Recognition of an LprI-like domain by a minibinder

A tyrosine, set between a glycine and a proline in a loop, was the landmark of the site on the target, a lysozyme inhibitor LprI-like N-terminal domain-containing protein from Alphaproteobacteria. Beside that loop lay helices bearing both hydrophobic and charged side chains.

Target sequence: MRYLISAIFATSVFLAASGLRAQENVDCGYPLNNNERTYCAEKALKDANATMEAAYETLKAKVVAMDDVLPEHLKGSPAALEEAQAAWLTFREKDCRAYSFPFKAGTRGNDLYRNCMIVMTMHRADDLAATLEDYGN

Starting binder, 85 residues: MSEEKLYKLIVAPGSSRRRYPPPFVGYIEAKTPEELLEELLRVAKRAKENGEEKLSVAKNYDDPEYDEVLKKLRERGVEIEEVTR

Predicted complex (target, then binder):
Amino acid sequence: MRYLISAIFATSVFLAASGLRAQENVDCGYPLNNNERTYCAEKALKDANATMEAAYETLKAKVVAMDDVLPEHLKGSPAALEEAQAAWLTFREKDCRAYSFPFKAGTRGNDLYRNCMIVMTMHRADDLAATLEDYGN
Amino acid sequence: MSEEKLYKLIVAPGSSRRRYPPPFVGYIEAKTPEELLEELLRVAKRAKENGEEKLSVAKNYDDPEYDEVLKKLRERGVEIEEVTR
Repeated sequence: MRYLISAIFATSVFLAASGLRAQENVDCGYPLNNNERTYCAEKALKDANATMEAAYETLKAKVVAMDDVLPEHLKGSPAALEEAQAAWLTFREKDCRAYSFPFKAGTRGNDLYRNCMIVMTMHRADDLAATLEDYGN
Repeated sequence: MSEEKLYKLIVAPGSSRRRYPPPFVGYIEAKTPEELLEELLRVAKRAKENGEEKLSVAKNYDDPEYDEVLKKLRERGVEIEEVTR
């Protein structure tokens, strides 16, 4: 009775713990399999998008303030920035799709697309932050 | 606006000239250069245990503290290169 209960409990605990641990405690510095790579890549893209969006909103607030002190015929920087960002988002999608397209039948295509998206987004966030620095505080 | 520095790297084992890091990519975050060095040393050790002697990194932004961390890694015998933009 005690032996059978212990065996069932130990087996269930190991399987459940292993599954949860593999997903919740993933080492994104060195993912071990495709599921972990996908999890880590999606998290990295979400974080890169959040960083870019924050940099964009900060820059937009700056150019709105700069516009506010200009004569009407010289205003327009916030609209120009919004158009540039919209065009860039379209370019990112198309460029990363083109980059990964030859391998779309396999997991390599997914890896190429996600890494392209992450790196482009990281660099865009940096470019927006650098533009804010160029404008001065 | 965040006043805390945040270092984000994409790390891949192996080496080659690439537009982006190759497959088996790791994603590292650190709040300080000391944390970044510790994380990169840990990843390098795991990579070496799996037969990968060289690492490639893509940085989220340029910062002299990244260069100092990479220098310390190289002084510890880690072969590491930056992917160019």

The landmark, target Tyr30, lay against the binder's first helix. The binder's second strand made a backbone hydrogen bond with target Cys28, and its loops reached the target's helices. Each candidate carried one or two binder mutations and was compared with the incumbent, the best design up to that point. All structures and outcomes were computational predictions, not experimental measurements.

The first candidate, Pro21 to Leu, ranked about level with the starting design. This loop proline had only grazed target Val119, and leucine found no lasting partner, although binder Phe24 gained contact with target Tyr30. The starting design remained the incumbent.

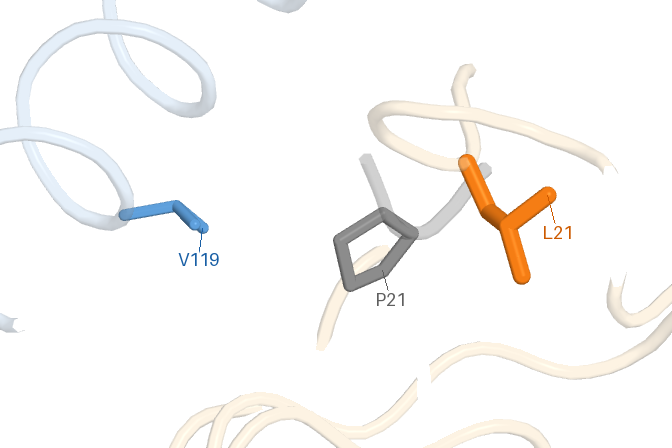
Pro21 to Leu near target Val119, with the old side chain in gray, the new one in orange and target residues in blue. Dashes in these pictures mark polar contacts in a single prediction; only those that persist from model to model count as bonds in the text.

Tyr27 to Trp with Ile28 to Tyr ranked far worse. On the second strand, Tyr27 had supplied the backbone bond to target Cys28, rested against target Cys40, Ala41, Ala44 and Ile118, and hydrogen-bonded to target Asn115. Ile28 had merely brushed target Gly29. The candidate could not be placed reliably, perhaps because the larger rings crowded this strand.

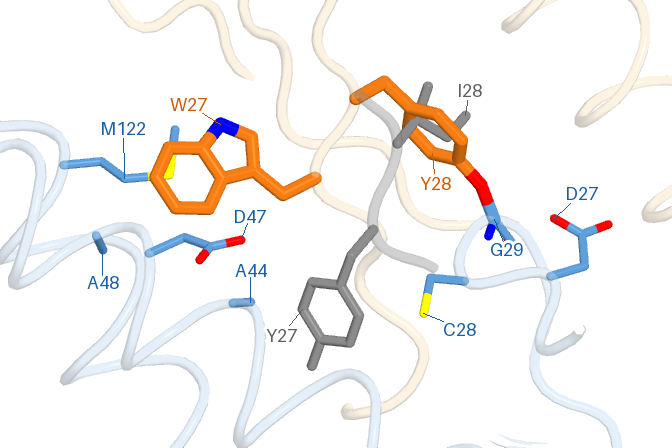
Tyr27 to Trp and Ile28 to Tyr, with target residues including Cys28, Gly29, Ala44 and Asp47.

For Ile10 to Glu, the predicted effect was strongly negative. Isoleucine on the first strand had made a hydrophobic contact with target Ile118, and with glutamate no dependable complex emerged. A carboxylate would probably lose water there without finding a compensating partner.

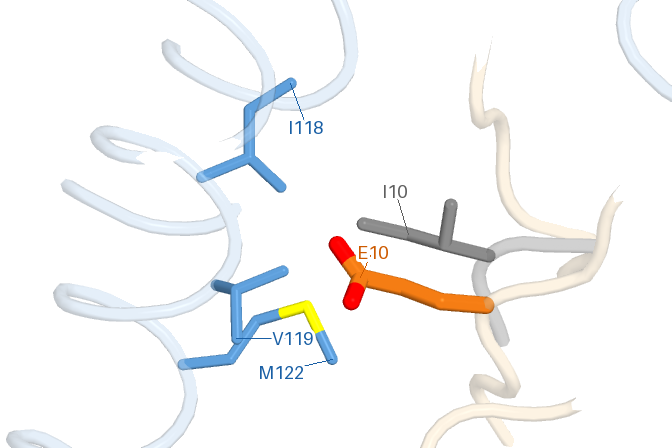
Ile10 to Glu, overlaid on the earlier pose, beside target Ile118, Val119 and Met122.

Arg85 to Tyr was expected to hurt. The binder's terminal arginine had packed against and hydrogen-bonded to target His123 while forming salt bridges with target Asp126 and Asp127. Tyrosine offered no positive charge to these acids, a plausible reason why the binding arrangement became uncertain.

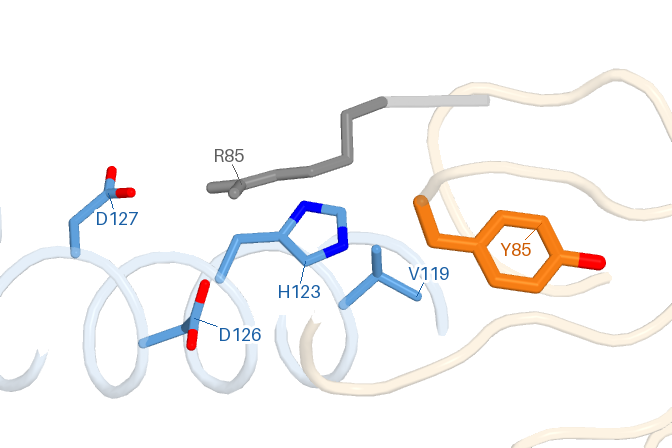
Arg85 to Tyr, overlaid on the earlier pose, with target His123, Asp126 and Asp127.

With Lys59 to Arg and Asn60 to Glu, the design was much less likely to bind, by the model. Lys59, on the third strand, had lightly touched target Met122 and His123, and the loop residue Asn60 had leaned on that methionine. The candidate had no convincing placement. Repulsion between glutamate and nearby target Asp126 was one possibility, but neither mutation was tested alone.

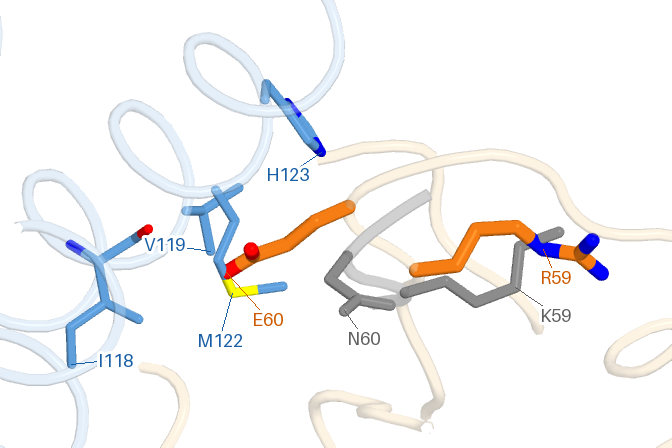
Lys59 to Arg and Asn60 to Glu, overlaid on the earlier pose, near target Met122 and His123.

Tyr61 to Thr ranked worse. The loop tyrosine had lain against target Asp126, a contact that the short, branched threonine may have been unable to match. The new complex was too uncertain to confirm this.

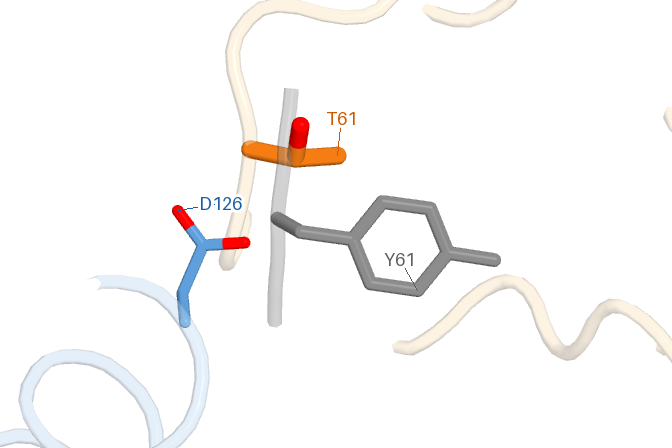
Tyr61 to Thr beside target Asp126.

Ile10 to Lys was expected to hurt severely. Like glutamate, lysine left the binder without a trustworthy position. Since both charges fared badly, the likely requirement opposite target Ile118 was a nonpolar side chain.

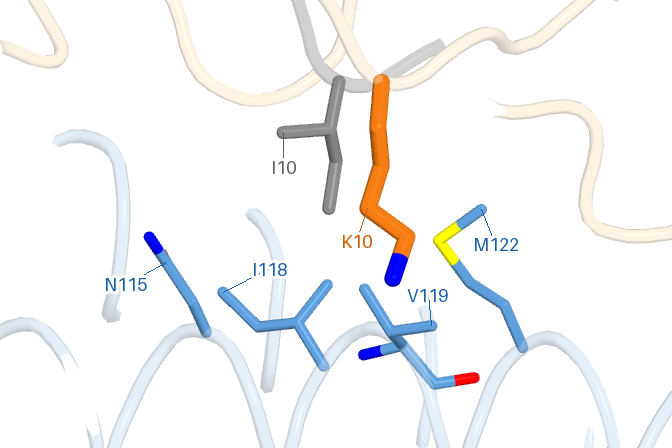
Ile10 to Lys, overlaid on the earlier pose, with target Asn115, Ile118, Val119 and Met122.

Ala58 to Val ranked better and became the incumbent. Alanine on the third strand had scarcely reached target Met122, whereas valine packed against target Val119, its added methyl groups apparently filling space over a hydrophobic stretch of helix. Elsewhere, binder Pro22 gained a backbone hydrogen bond to target Asn115, and binder Asn60 drew away from target Met122.

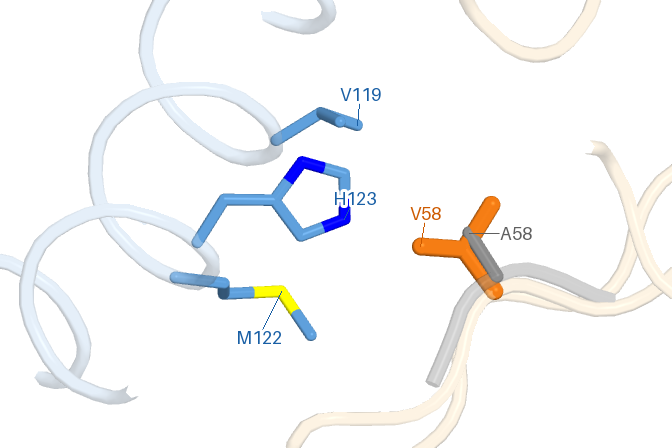
Ala58 to Val with target Val119, Met122 and His123.

The predicted effect of Arg46 to Phe with Asn60 to Glu was strongly negative. Arg46, on the first helix, had formed a salt bridge with target Asp27 and lain against target Tyr30, while Asn60 now only skimmed target Met122 and Asp126. No reliable complex was obtained. Either the loss of the ion pair or the new acid near an aspartate could have been responsible.

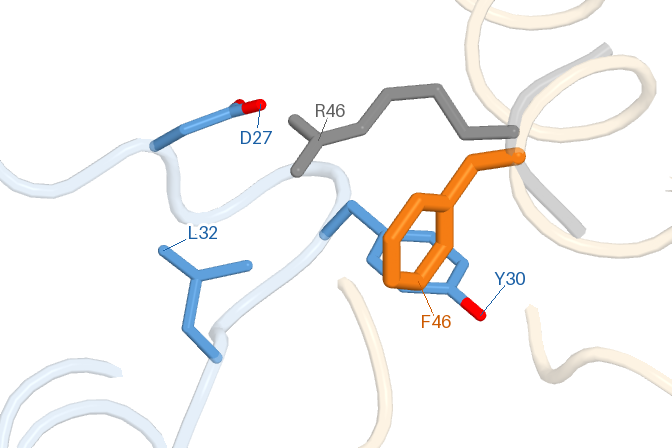
Arg46 to Phe, overlaid on the earlier pose, with target Asp27, Tyr30 and Leu32.

Pro21 to Leu together with Val25 to Ile was expected to help, and both were carried forward. On the second strand, valine had made only glancing contact with target Pro31 and Asn115, but the longer isoleucine settled against target Tyr30, to which binder Asn50 also gained a hydrogen bond. Leucine gave up the proline's backbone bond to target Asn115 and its contact with target Val119, while binder Tyr20 and Phe24 closed in on that asparagine. The earlier neutral result for leucine pointed toward isoleucine as the useful mutation, although that test had preceded Val58.

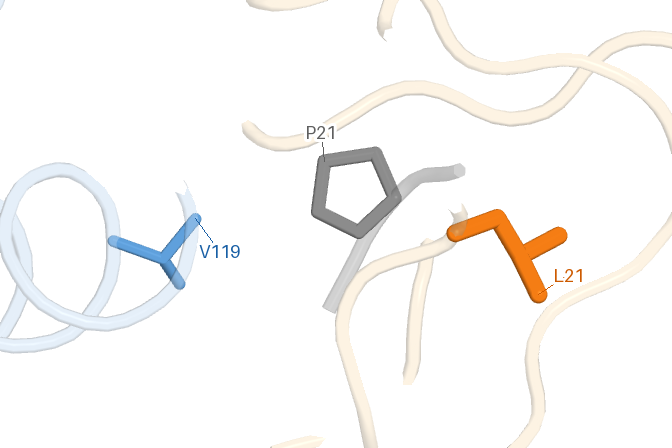
Pro21 to Leu beside target Val119.

Tyr27 to Ile made the design less likely to bind, by the model. Backbone hydrogen bonds with target Cys28 and Gly29 survived, but the packing against target Cys40, Ala41 and Ala44 disappeared. Those small residues presumably offered a shallow surface that a ring could cover and isoleucine could not reach.

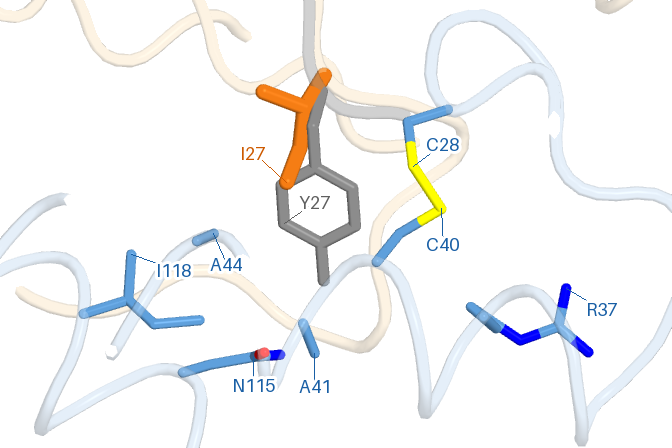
Tyr27 to Ile, with target residues including Cys28, Cys40, Ala41 and Ala44.

A candidate bearing Gly26 to Lys and Glu29 to Asp ranked far worse. Both second-strand residues had made only light contact, glycine with target Cys28, Gly29 and Pro31, and glutamate with target Lys43. Lysine may have crowded the target loop, or the shorter acid may have fallen out of reach, but there was no credible structure from which to decide.

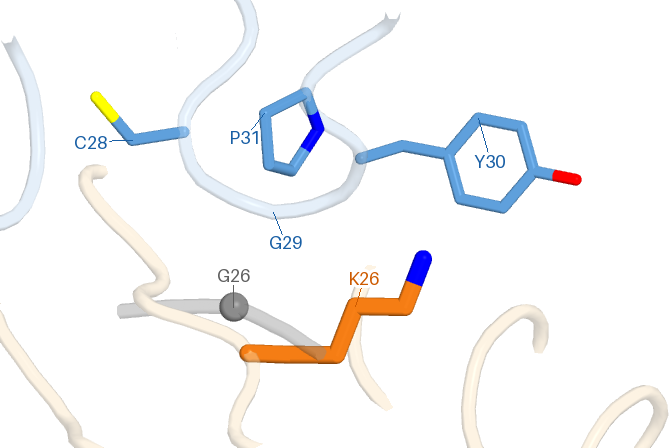
Gly26 to Lys with target Cys28, Gly29, Tyr30 and Pro31.

Asp62 to Ser had a negative predicted effect. The loop aspartate had hardly met target Asp126, whereas serine hydrogen-bonded to it through backbone and side chain. Other contacts shifted in both directions: binder Tyr20 traded a backbone bond to target Tyr99 for a hydrogen bond to target Asp95, and both it and binder Phe24 lost their packing against target Asn115. The contacts did not clearly explain the result.

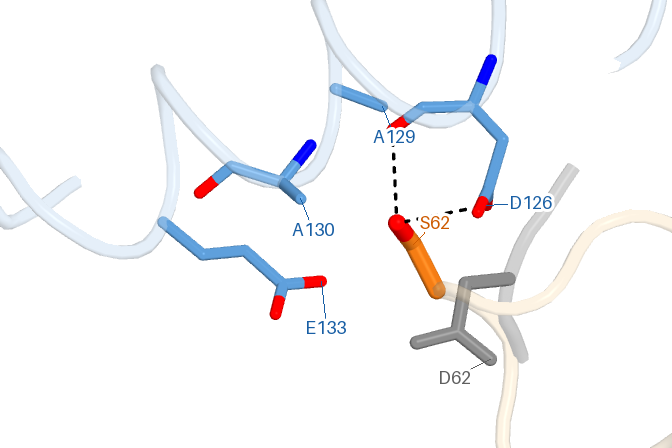
Asp62 to Ser, with the old binder overlaid on the new pose, near target Asp126, Ala129, Ala130 and Glu133.

Phe24 to Gly combined with Val43 to Thr was expected to hurt greatly. The loop phenylalanine had covered target Asn115 and Val119, and the first-helix valine had sat against target Gly29. One mutation removed a ring and the other put a hydroxyl in place of a methyl group, so either might have accounted for the poorly defined complex.

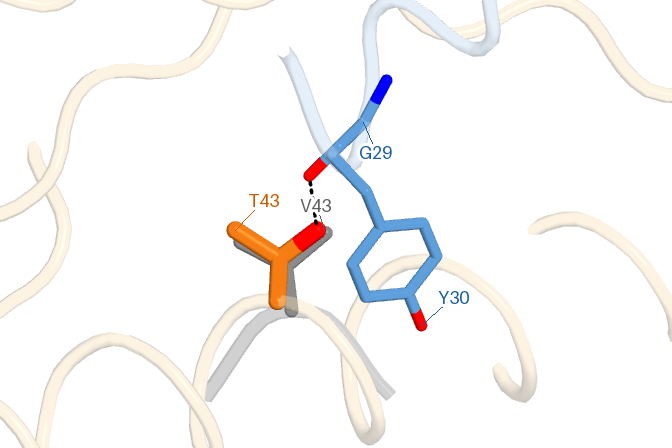
Val43 to Thr beside target Gly29 and Tyr30.

With Pro23 to Gly, the design was more likely to bind, by the model, and it replaced the incumbent. Proline had only brushed target Arg37 and Asn115, while glycine made a backbone hydrogen bond to that asparagine. Removing the proline ring probably let the loop adjust. Binder Tyr20 gained contacts with target Asp95 and Met120, and binder Ile10 regained target Ile118, though the loop lost some packing against target Tyr99 and Asn115.

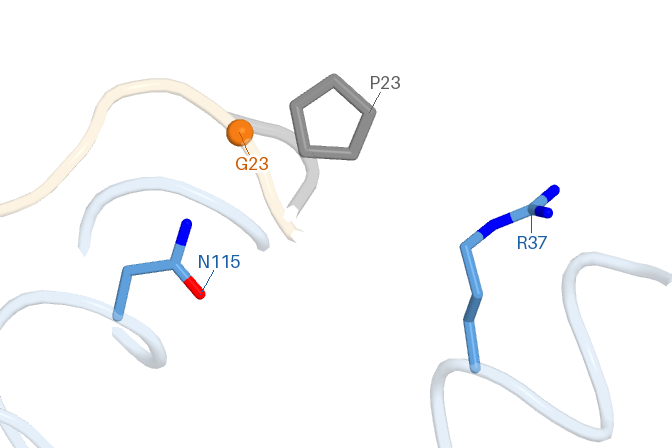
Pro23 to Gly with target Arg37 and Asn115.

For Phe24 to Tyr with Ile28 to Tyr, the predicted effect was strongly negative. Phe24 by then lay against target Arg37, Cys40 and Ala41, and Ile28 still only grazed target Gly29. As with the previous candidate containing Tyr28, no reliable placement was found. That cast suspicion on the strand mutation without clearing the new hydroxyl at position 24.

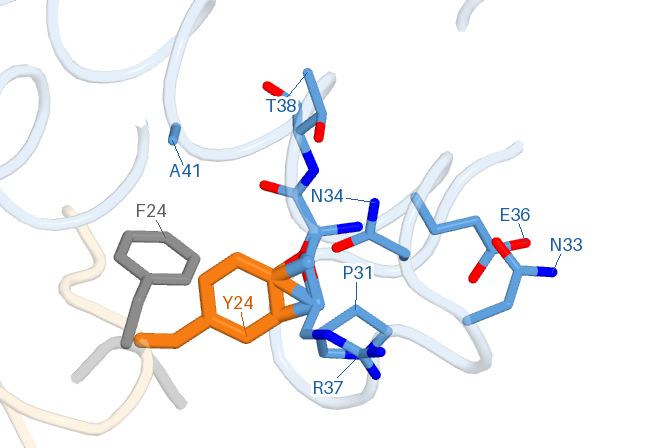
Phe24 to Tyr, with target residues including Pro31, Arg37 and Ala41.

Phe24 to Gln ranked far worse. Glutamine left target Arg37, Cys40 and Ala41 to touch target Tyr30 and hydrogen-bond to the backbone of target Pro31. Binder Ile25 lost its own contact with that tyrosine, and binder Leu21 lost a backbone bond to target Asn115. A flexible amide seemed a poor substitute for a ring lying on the helix.

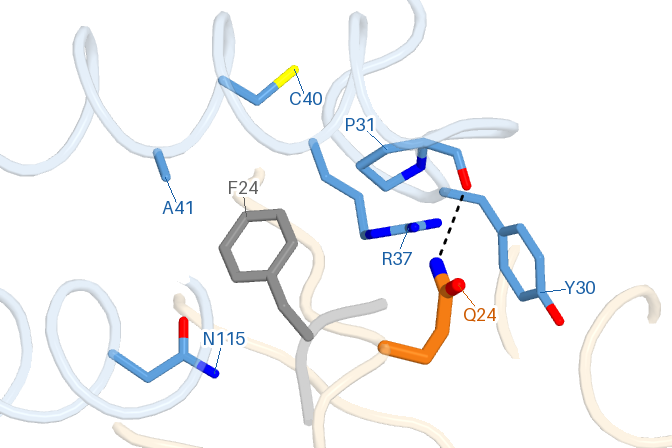
Phe24 to Gln with target Tyr30, Pro31, Arg37, Cys40, Ala41 and Asn115.

Tyr61 to Ala with Asp62 to Ser had a positive predicted effect, and both were kept. Position 61 made only faint contact with target Asp126 before and after, while serine replaced a like-charge encounter with hydrogen bonds to that aspartate. Yet serine alone had ranked worse, as had threonine at position 61. The benefit may therefore have depended on the pairing, on alanine itself, or on the intervening arrival of Gly23.

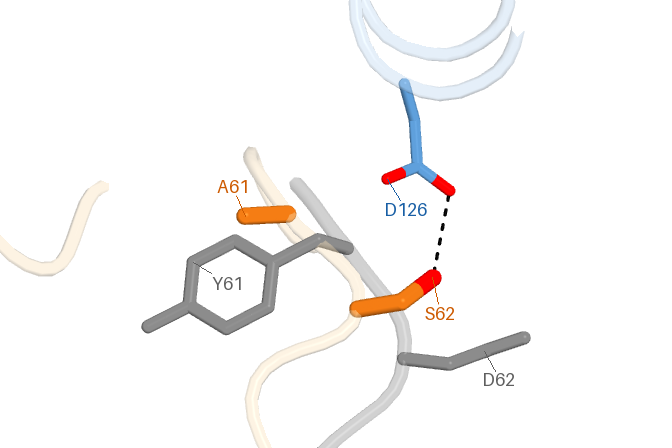
Tyr61 to Ala and Asp62 to Ser beside target Asp126.

Gly26 to Tyr with Arg85 to Thr left the design far less likely to bind, by the model. Tyrosine added packing against target Gly29 and Pro31. Threonine still touched target His123 but lost the hydrogen bond to its backbone and the salt bridges to target Asp126 and Asp127. Binder Ile10 and Tyr20 also parted from target Ile118 and Asp95, respectively. Loss of charge fitted the earlier result at position 85, although bulk at position 26 may have contributed.

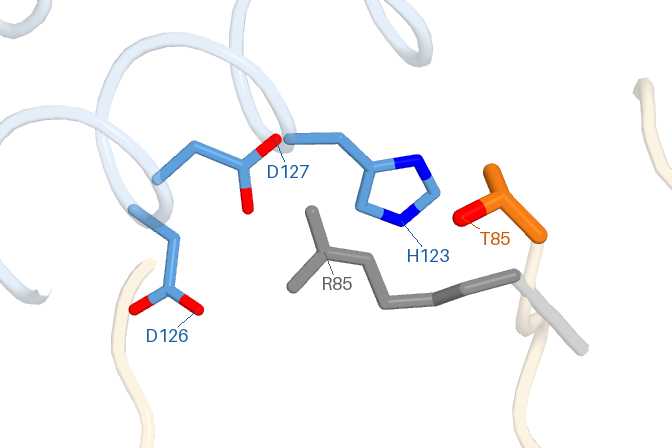
Arg85 to Thr with target His123, Asp126 and Asp127.

The best design overall thus combined Pro21 to Leu, Pro23 to Gly, Val25 to Ile, Ala58 to Val, Tyr61 to Ala and Asp62 to Ser. It ranked far better than the start, and its interface was predicted with confidence.

Final binder: MSEEKLYKLIVAPGSSRRRYLPGFIGYIEAKTPEELLEELLRVAKRAKENGEEKLSVVKNASDPEYDEVLKKLRERGVEIEEVTR

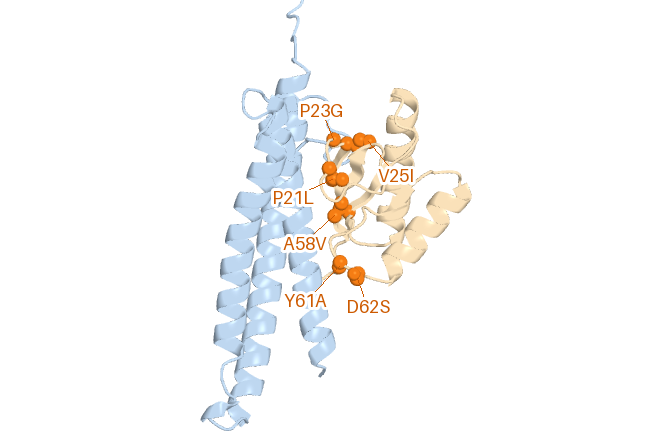
The whole final complex, with the target in pale blue, the binder in pale orange and side chains that differ from the start as orange spheres.

The predictions favored a binder that paired a strand with the target backbone at Cys28 and laid aromatic rings on the adjacent helix. In the final model, binder Phe24 covered target Cys40 and Ala41, and binder Tyr27 met target Lys43, Ala44 and Asp47. Aliphatic side chains suited binder positions 10 and 58, opposite target Ile118 and Met122, and position 25, against target Tyr30. Glycine was preferred to proline at position 23, in the loop that set binder Tyr20 among target Asp95, Tyr99, Cys116 and Met120.

At the acidic edges of the site, the favored design used Arg85 against target Asp126 and Asp127, and Arg42 against target Asp27. Its Ser62 was expected to help only in the company of Ala61 and Gly23. The predictions argued against charge at binder position 10, loss of the rings at 24 or 27, and removal of the terminal arginine. Large side chains at 26, tyrosine at 28 and glutamate at 60 also looked best avoided, though that evidence came only from paired mutations.